Changing a nanobody's grip on a rhodanese-domain protein, one mutation at a time

The target is a rhodanese domain-containing protein from Campylobacterota, and the sequence used here may be one domain of it. Rhodanese domains are best known for handling sulfur.

Target sequence: MKIIAFILMLAVVASAGKYDKVKITPDMPYIYVYHKGKAVKVHRIQNTKHKLSGEYAKIYRPGKDIQPIKTHKDIQTIGEVEVLQFMSKKGNKKKGLLVDLRPKKVYKKESIPSAVNIPYETKDNKVKIKKILKILGAKRKSDGSLDTSRALDIAFYCDGLWSEKSPEFIKTFLDLGYPAEKILYYRGGMQMWKILGFTTVTNK

The site combines two kinds of surface. A helix carries the lysines K128, K131 and K134 alongside the greasy I132 and I135. Next to it lie strand residues L97, V116 and I118, and loop residues that include R150 and L152. A binder here meets oily patches ringed by positive charge.

The binder is a nanobody, a single antibody domain that makes contact mainly through three loops, CDR1, CDR2 and CDR3. Residues in both chains are numbered sequentially, not by an antibody scheme.

Starting nanobody: EVKLVESGGGLVQPGGSLRLSCAASGSDFVLYIMGWYRQTPGKQRDLVADIIVLGNTNYGDSVKGRFTISRDNTKNTVYLQMNSLKPEDTAVYYCYGDNPDDKKYWGQGTQVTVSS

Computed backbone of the complex, before any changes:
Amino acid sequence: MKIIAFILMLAVVASAGKYDKVKITPDMPYIYVYHKGKAVKVHRIQNTKHKLSGEYAKIYRPGKDIQPIKTHKDIQTIGEVEVLQFMSKKGNKKKGLLVDLRPKKVYKKESIPSAVNIPYETKDNKVKIKKILKILGAKRKSDGSLDTSRALDIAFYCDGLWSEKSPEFIKTFLDLGYPAEKILYYRGGMQMWKILGFTTVTNK
Amino acid sequence: EVKLVESGGGLVQPGGSLRLSCAASGSDFVLYIMGWYRQTPGKQRDLVADIIVLGNTNYGDSVKGRFTISRDNTKNTVYLQMNSLKPEDTAVYYCYGDNPDDKKYWGQGTQVTVSS
Repeated sequence: MKIIAFILMLAVVASAGKYDKVKITPDMPYIYVYHKGKAVKVHRIQNTKHKLSGEYAKIYRPGKDIQPIKTHKDIQTIGEVEVLQFMSKKGNKKKGLLVDLRPKKVYKKESIPSAVNIPYETKDNKVKIKKILKILGAKRKSDGSLDTSRALDIAFYCDGLWSEKSPEFIKTFLDLGYPAEKILYYRGGMQMWKILGFTTVTNK
Repeated sequence: EVKLVESGGGLVQPGGSLRLSCAASGSDFVLYIMGWYRQTPGKQRDLVADIIVLGNTNYGDSVKGRFTISRDNTKNTVYLQMNSLKPEDTAVYYCYGDNPDDKKYWGQGTQVTVSS
């Protein structure tokens, strides 16, 4: 823990690392994940007077519908505790990948640690989406079928509860033969992540 | 502009070891398929090894158990540890990158010579 505590002092001057007063849960006060190979502490913002501002502080979205909790019969919807467990258990063991479906420009400014960016519009590019399946471990066999024995567990997220992008991207993956049991829907997305004051990273 | 630069080639005796490095610049390579091909004169390039996101690996049959591919995303570098080298491993080794847009990139190559 010395390296992680030292990194956090460099990144957040006032942070007391392992002595956080504001905890994620009593039993899980923080986690560590790897973002582009570097360890990042994910915890609650310690300033209890912190106020959320900007787009993610807005609850109402004109012209947008709140997405169903269950979007597809066979897809598990997860909340914040479950996505943190996914990141620390599956992600850190290189068995699962957190995927940010937001536009590249938005992802560069701020994302969940360990997330890679696959922009939503990728679903409409047949060449690119097939390459992405291969990258995620879903290998096309010579008979045309999809070998998913090495396919990663994937948790998809987007902006928040009003965003149809994750459900629609998930439908594309299902139609292409990706195993439903390896897909997780993090419905709360960036909005809930920010409301709860969890750590974010910049991706330049 | 994506650039791939190999290093670590050279002359080695049979049974010896070498470690090749490929430094990648000009892009974020997390979602790239990265790897190594080799070519002997008069033959096509053969896959040696590749590695994808989160470290899933694939090896050519002739190198399984002897070669190990790895990647360091903090340095955007891919490594090939070559052990128990044989004369038939003599070739030019090329670093290779394949991105989500199905665009392929090659290094200039580094010579590996295994000679008794």

In the starting model, V30, L31 and I33 of CDR1 and I52, V53 and L54 of CDR2 cover greasy parts of the target. In CDR3, D98 and D102 form salt bridges with the target's K131, and D101 forms one with K128. Everything said here about structure and binding is computed, and nothing has been measured. Each mutant below is compared with the running best, which at first is the starting design.

1. Q: P100 sits in CDR3, where it packs against the target's I132 and I135. What does P100R do? A: Computed binding goes down sharply, and the starting design stays the running best. The mutant's modelled placement is too uncertain for its contacts to be read. A likely reason is charge: arginine brings a positive group to a helix already crowded with lysines, and gives up a compact greasy contact.

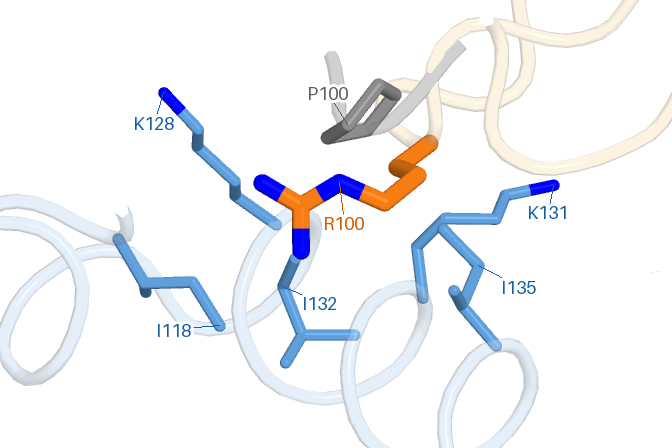
P100R laid onto the earlier design's pose, with the old side chain gray, the new one orange and target residues I118, K128, K131, I132 and I135 blue. Each close-up shows one of several predicted models, with close polar atoms joined by dashes; the discussion ignores those that don't recur across predictions.

2. Q: L54 sits in CDR2 and lies against the target's K94, G96, L97 and L152. What does L54S do? A: The mutant is predicted to bind more tightly, a plain gain, and becomes the running best. S54 keeps only the contact with L152. Elsewhere, L31 gains I118 and I135 and N56 gains R150, while D28 loses its salt bridge with K36. Perhaps a small polar side chain suits this edge, near K94 and R150, better than a bulky greasy one.

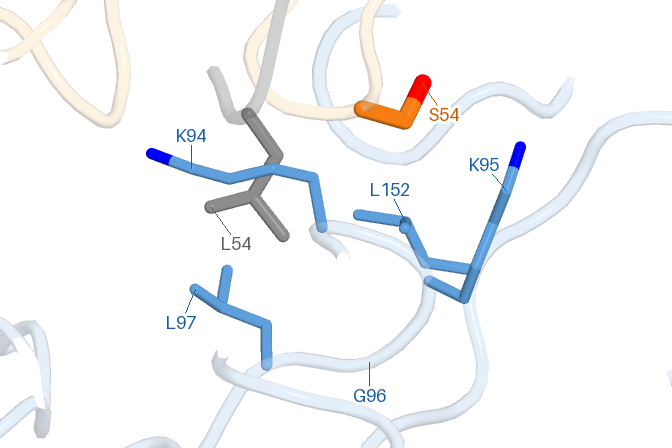
L54S, with target residues K94, K95, G96, L97 and L152.

3. Q: N99, in CDR3, has only a marginal contact with the target's K131. What does N99L do? A: Predicted affinity falls a long way, so N99 stays. L99 touches K131 no more than N99 did, and L31 in CDR1 loses I118 and I135. The likely problem is that leucine is greasy and finds no greasy partner here.

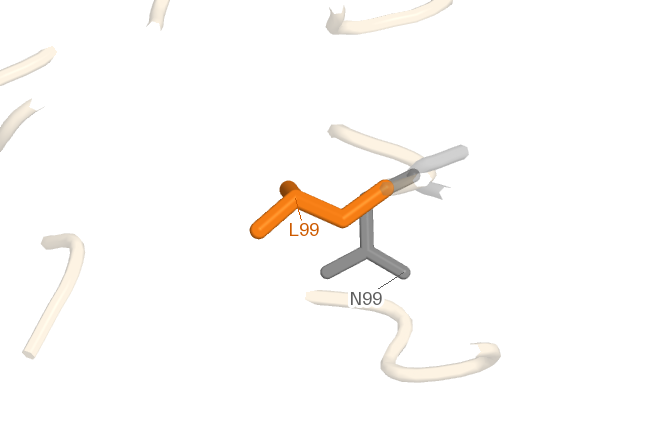
N99L, where no target residue is close enough to be drawn.

4. Q: The same N99, still at the margin of K131, can also take an aromatic ring. What does N99F do? A: This is a poorer predicted binder, by a plain margin, and the running best is unchanged. F99 also gains no real contact, while D102 loses its salt bridge with K131 and L31 loses I135. As with leucine, a large greasy group seems to have nothing to bury itself against.

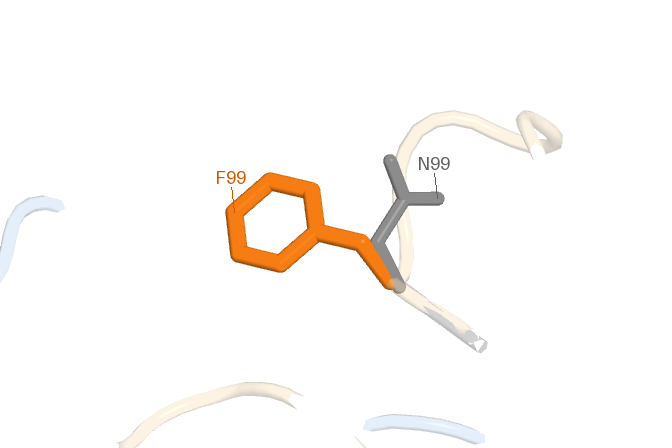
N99F, where again no target residue is close enough to be drawn.

5. Q: D101, in CDR3, forms a salt bridge with the target's K128. What does D101S do? A: Predicted binding is plainly weaker, and D101 is kept. S101 has no steady contact with the target. The simplest reading is charge: serine is polar but neutral, so it cannot replace aspartate's attraction to a lysine.

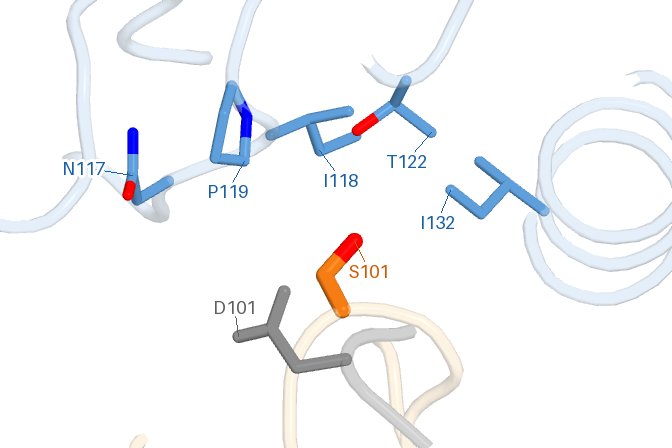
D101S, with the old binder laid onto the new pose and target residues N117, I118, P119, T122 and I132.

6. Q: S54, the CDR2 serine now in the running best, rests on the target's L152. What does S54K do? A: Computed binding drops heavily, and the mutation is not carried forward. Yet K54 makes more contacts than S54: it packs on K94, K95 and L152, its side chain hydrogen-bonds to the backbone of K94, and its own backbone hydrogen-bonds to R150. The probable cost is repulsion, since a positive side chain now sits among positive neighbors.

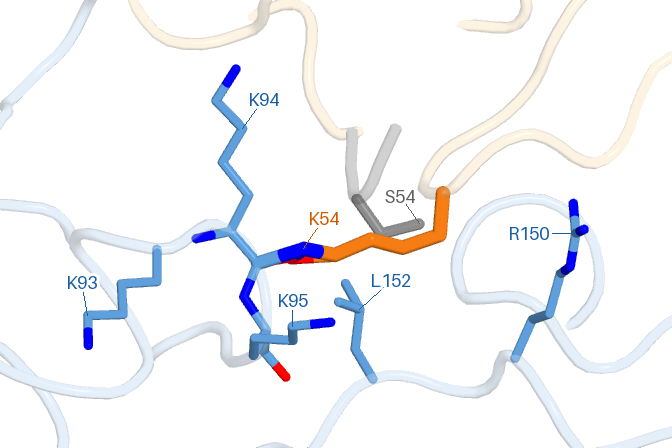
S54K, with target residues K93, K94, K95, R150 and L152.

7. Q: K104, at the far end of CDR3, lies close to the target's K131, like charge facing like. What does K104D do? A: The mutant is predicted to bind far more weakly, so K104 remains. No trustworthy placement emerges for D104. Simple charge matching would have favored aspartate beside a lysine, and the contacts do not explain why it fails.

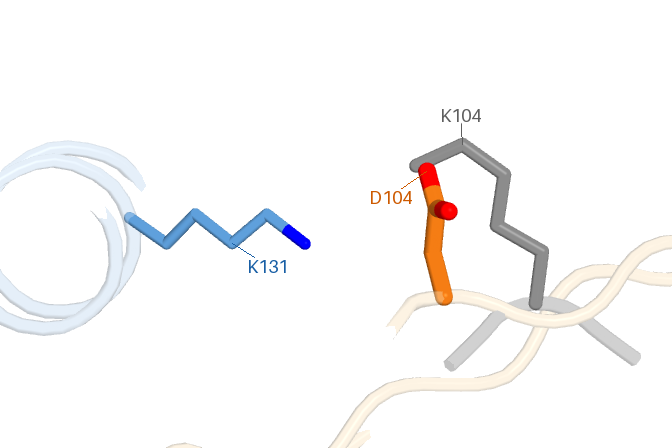
K104D, with target residue K131.

8. Q: I33, in CDR1, packs on K134 and I135 of the target helix. What does I33V do? A: Predicted affinity falls plainly, and I33 stays. V33 still reaches I135 but no longer K134, and S54 loses its contact with L152. Valine is just as greasy but one carbon smaller, so it probably fills the space less well.

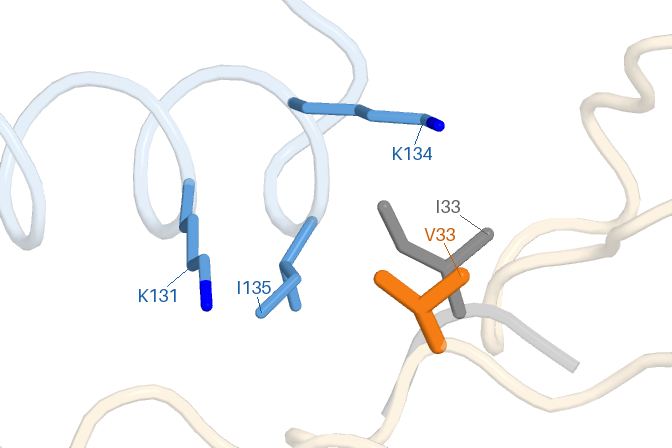
I33V, with target residues K131, K134 and I135.

9. Q: At the same I33, which touches K134 and I135, the side chain can instead become polar. What does I33N do? A: Predicted binding is much weaker, and the running best stands. The model no longer places the mutant with any confidence. Asparagine is a poor match for a greasy neighbor such as I135, which probably explains why this costs more than trimming to valine.

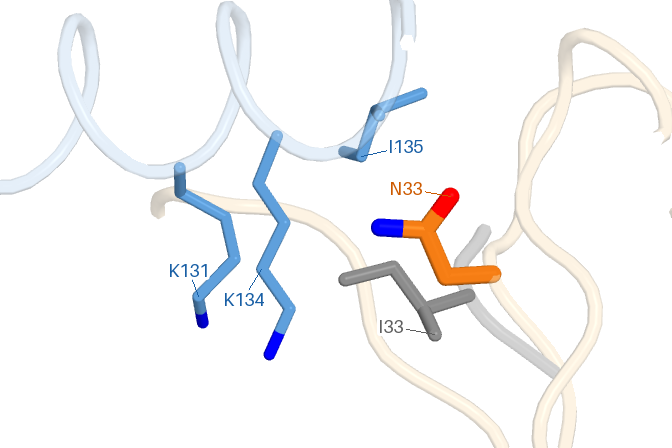
I33N laid onto the earlier design's pose, with target residues K131, K134 and I135.

10. Q: I52, in CDR2, packs on the target's I135. What does I52F do? A: Computed binding goes up plainly, and this mutant becomes the running best, now carrying L54S and I52F together. F52 covers K134 as well as I135. Around it, V53 gains L152 and D101 packs on K128, while L31 and P100 lose I135 and S54 loses L152. The larger side chain probably helps by covering more of the helix.

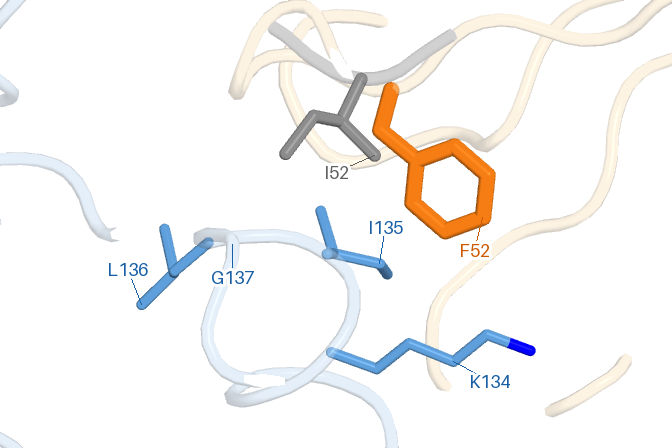
I52F, with target residues K134, I135, L136 and G137.

11. Q: D28, in CDR1, only grazes the target's Y107 and V116 in the running best. What does D28N do? A: The mutant is a plainly poorer predicted binder, and D28 is kept. N28 in fact gains something: it packs on N117, and its side chain hydrogen-bonds to that residue's backbone. The contacts therefore don't account for the loss. Removing a negative charge near a lysine-rich protein may matter, but that is only a guess.

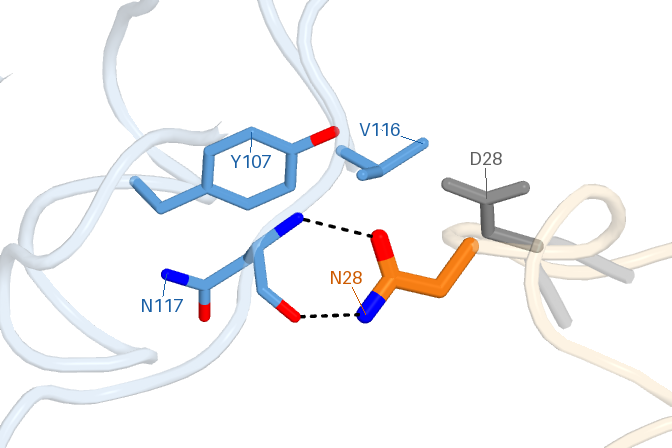
D28N, with target residues Y107, V116 and N117.

12. Q: N56, in CDR2, packs on the target's R150 and hydrogen-bonds to it. What does N56D do? A: Computed binding is essentially unchanged, so N56 stays. D56 forms salt bridges with K139 and R150 and packs on both. The new charge pairs look attractive, but they seem to do no more than replace what asparagine already offers.

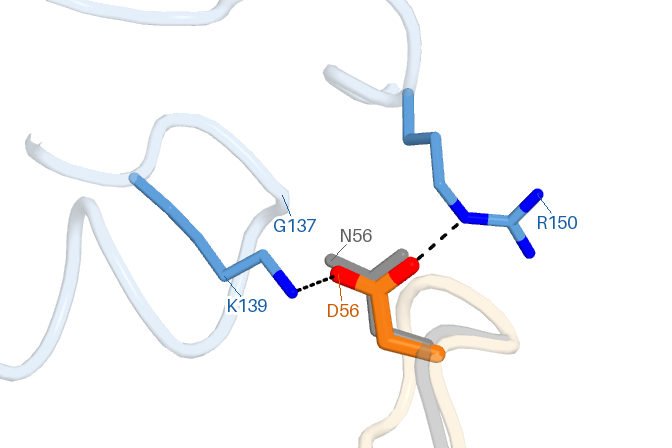
N56D, with target residues G137, K139 and R150.

13. Q: S54 now only skims the target, near I135, L136, G137, R150 and L152. What does S54L, which restores the original leucine beside F52, do? A: Predicted affinity falls steeply, and S54 stays. The leucine mutant has no dependable modelled position. This agrees with the earlier gain from L54S: a bulky greasy side chain again seems ill suited to this edge.

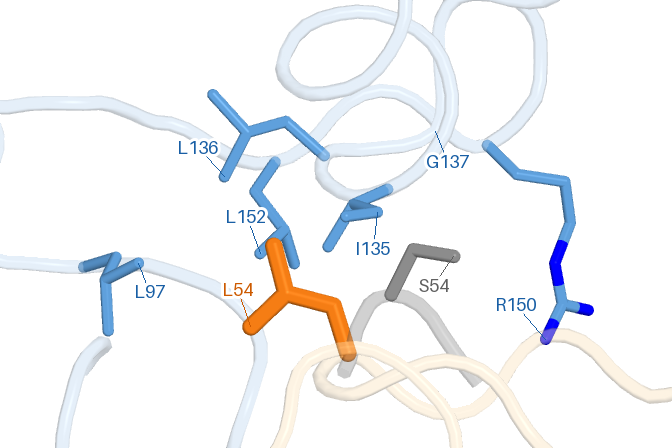
S54L laid onto the earlier design's pose, with target residues L97, I135, L136, G137, R150 and L152.

14. Q: N56, with its hydrogen bond to R150, can also lose its side chain altogether. What does N56G do? A: Predicted binding holds level, and the running best does not change. G56 has only a faint contact with R150, while S54 picks up L152. The side chain at 56 apparently contributes little overall, which also fits the neutral result for aspartate.

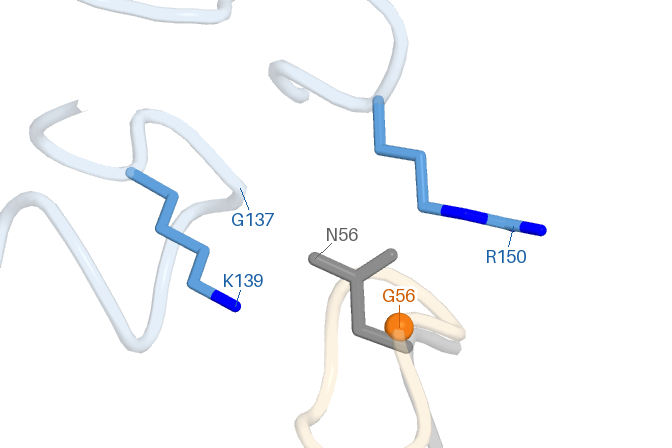
N56G, with target residues G137, K139 and R150.

15. Q: L31, in CDR1, packs on V116 and I118 of the target. What does L31N do? A: The mutant is predicted to bind much more weakly, and L31 remains. Its modelled placement cannot be relied on. Asparagine is close to leucine in size but polar, so the likely fault is the loss of a greasy side chain facing a greasy patch.

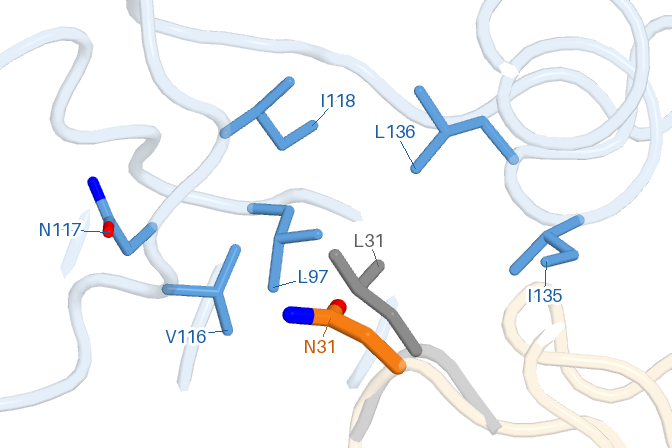
L31N laid onto the earlier design's pose, with target residues L97, V116, N117, I118, I135 and L136.

16. Q: S54, still skimming the loop around R150 and L152, can also become a rigid residue. What does S54P do? A: Computed binding goes down by a large margin, so serine stays. P54 gains packing on K94 and L152, but N99 loses its backbone hydrogen bond to K131 and D101 loses its packing on K128. Proline is stiff and nonpolar, and either trait could be what disturbs the fit.

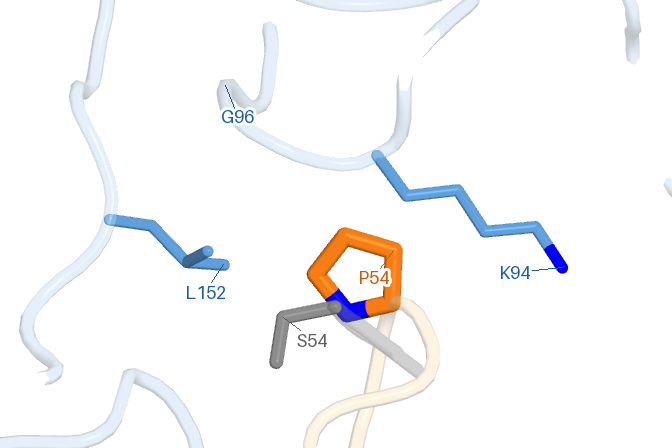
S54P, with the old binder laid onto the new pose and target residues K94, G96 and L152.

17. Q: L31, packed on V116 and I118, can also be swapped for a larger aromatic residue. What does L31Y do? A: Predicted binding is far weaker, and L31 is kept. No reliable pose comes out for the mutant. Tyrosine is bulkier than leucine and carries a polar hydroxyl, so it is probably a poor fit for the space leucine fills.

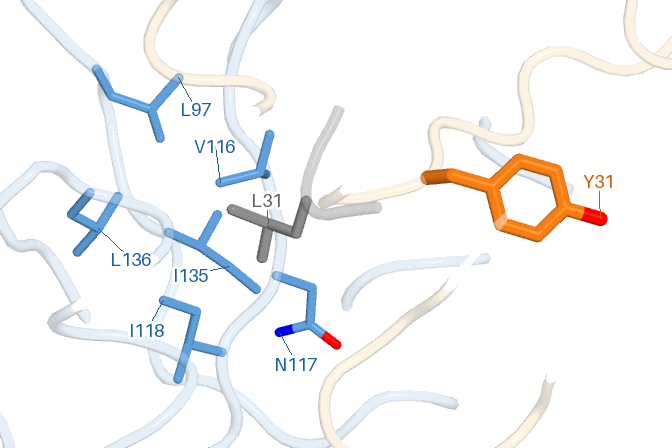
L31Y laid onto the earlier design's pose, with target residues L97, V116, N117, I118, I135 and L136.

18. Q: F52, the CDR2 phenylalanine of the running best, packs on K134 and I135. What does F52Q do? A: Predicted affinity stays about where it was, so F52 is retained. Q52 keeps I135 but gives up K134, while N73 in the framework gains K94. Glutamine's long side chain still reaches the helix, which may be why losing the aromatic ring costs so little.

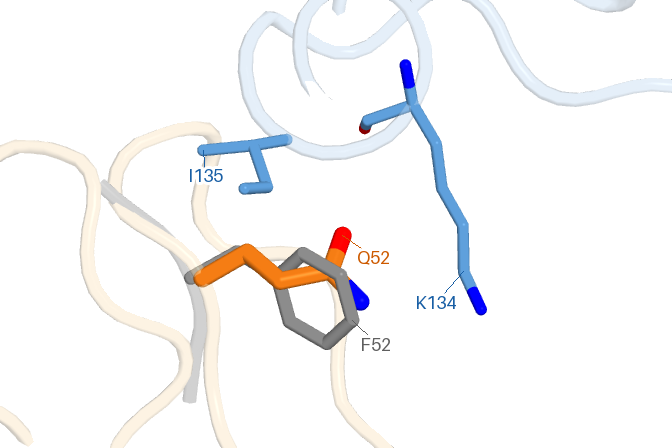
F52Q, with target residues K134 and I135.

The overall best is therefore the starting nanobody with L54S and I52F. It is a far stronger predicted binder than the start, though its modelled interface deserves only moderate confidence.

Final nanobody: EVKLVESGGGLVQPGGSLRLSCAASGSDFVLYIMGWYRQTPGKQRDLVADIFVSGNTNYGDSVKGRFTISRDNTKNTVYLQMNSLKPEDTAVYYCYGDNPDDKKYWGQGTQVTVSS

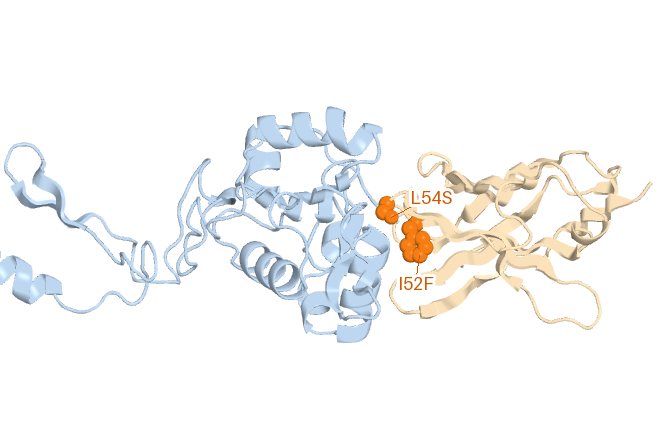
The whole final complex, with the target pale blue, the binder pale orange and the side chains that differ from the start shown as orange spheres.

What does this target want from a binder? The predictions favor a greasy center with negative charge beside it. In CDR1, L31 faces V116 and I118, and both a polar and a bulkier aromatic replacement fare badly. I33 faces I135 and seems to need its full greasy size: valine is worse and asparagine much worse.

In CDR2, position 52 favors a side chain that reaches I135. Phenylalanine improves on isoleucine, but glutamine matches it, so an aromatic ring is not essential. Position 54 favors small, polar serine over leucine, lysine or proline. Position 56 is forgiving, with asparagine, aspartate and glycine about equal.

In CDR3, acidic residues suit the lysines. D101 pairs with K128 and is worse as serine. D98 and D102 pair with K131, though neither is tested by mutation. P100 is best left as it is, at least in preference to arginine, and N99 is better than leucine or phenylalanine. D28 and K104 also appear worth keeping, for reasons the contacts leave unclear.

The things to avoid are added positive charge near the target's lysines and R150, greasy bulk where no greasy partner waits, and polar groups in the CDR1 core. A longer list of contacts is also not proof of a better binder: S54K, S54P and D28N all gain contacts at the mutated residue and are still predicted to bind more weakly.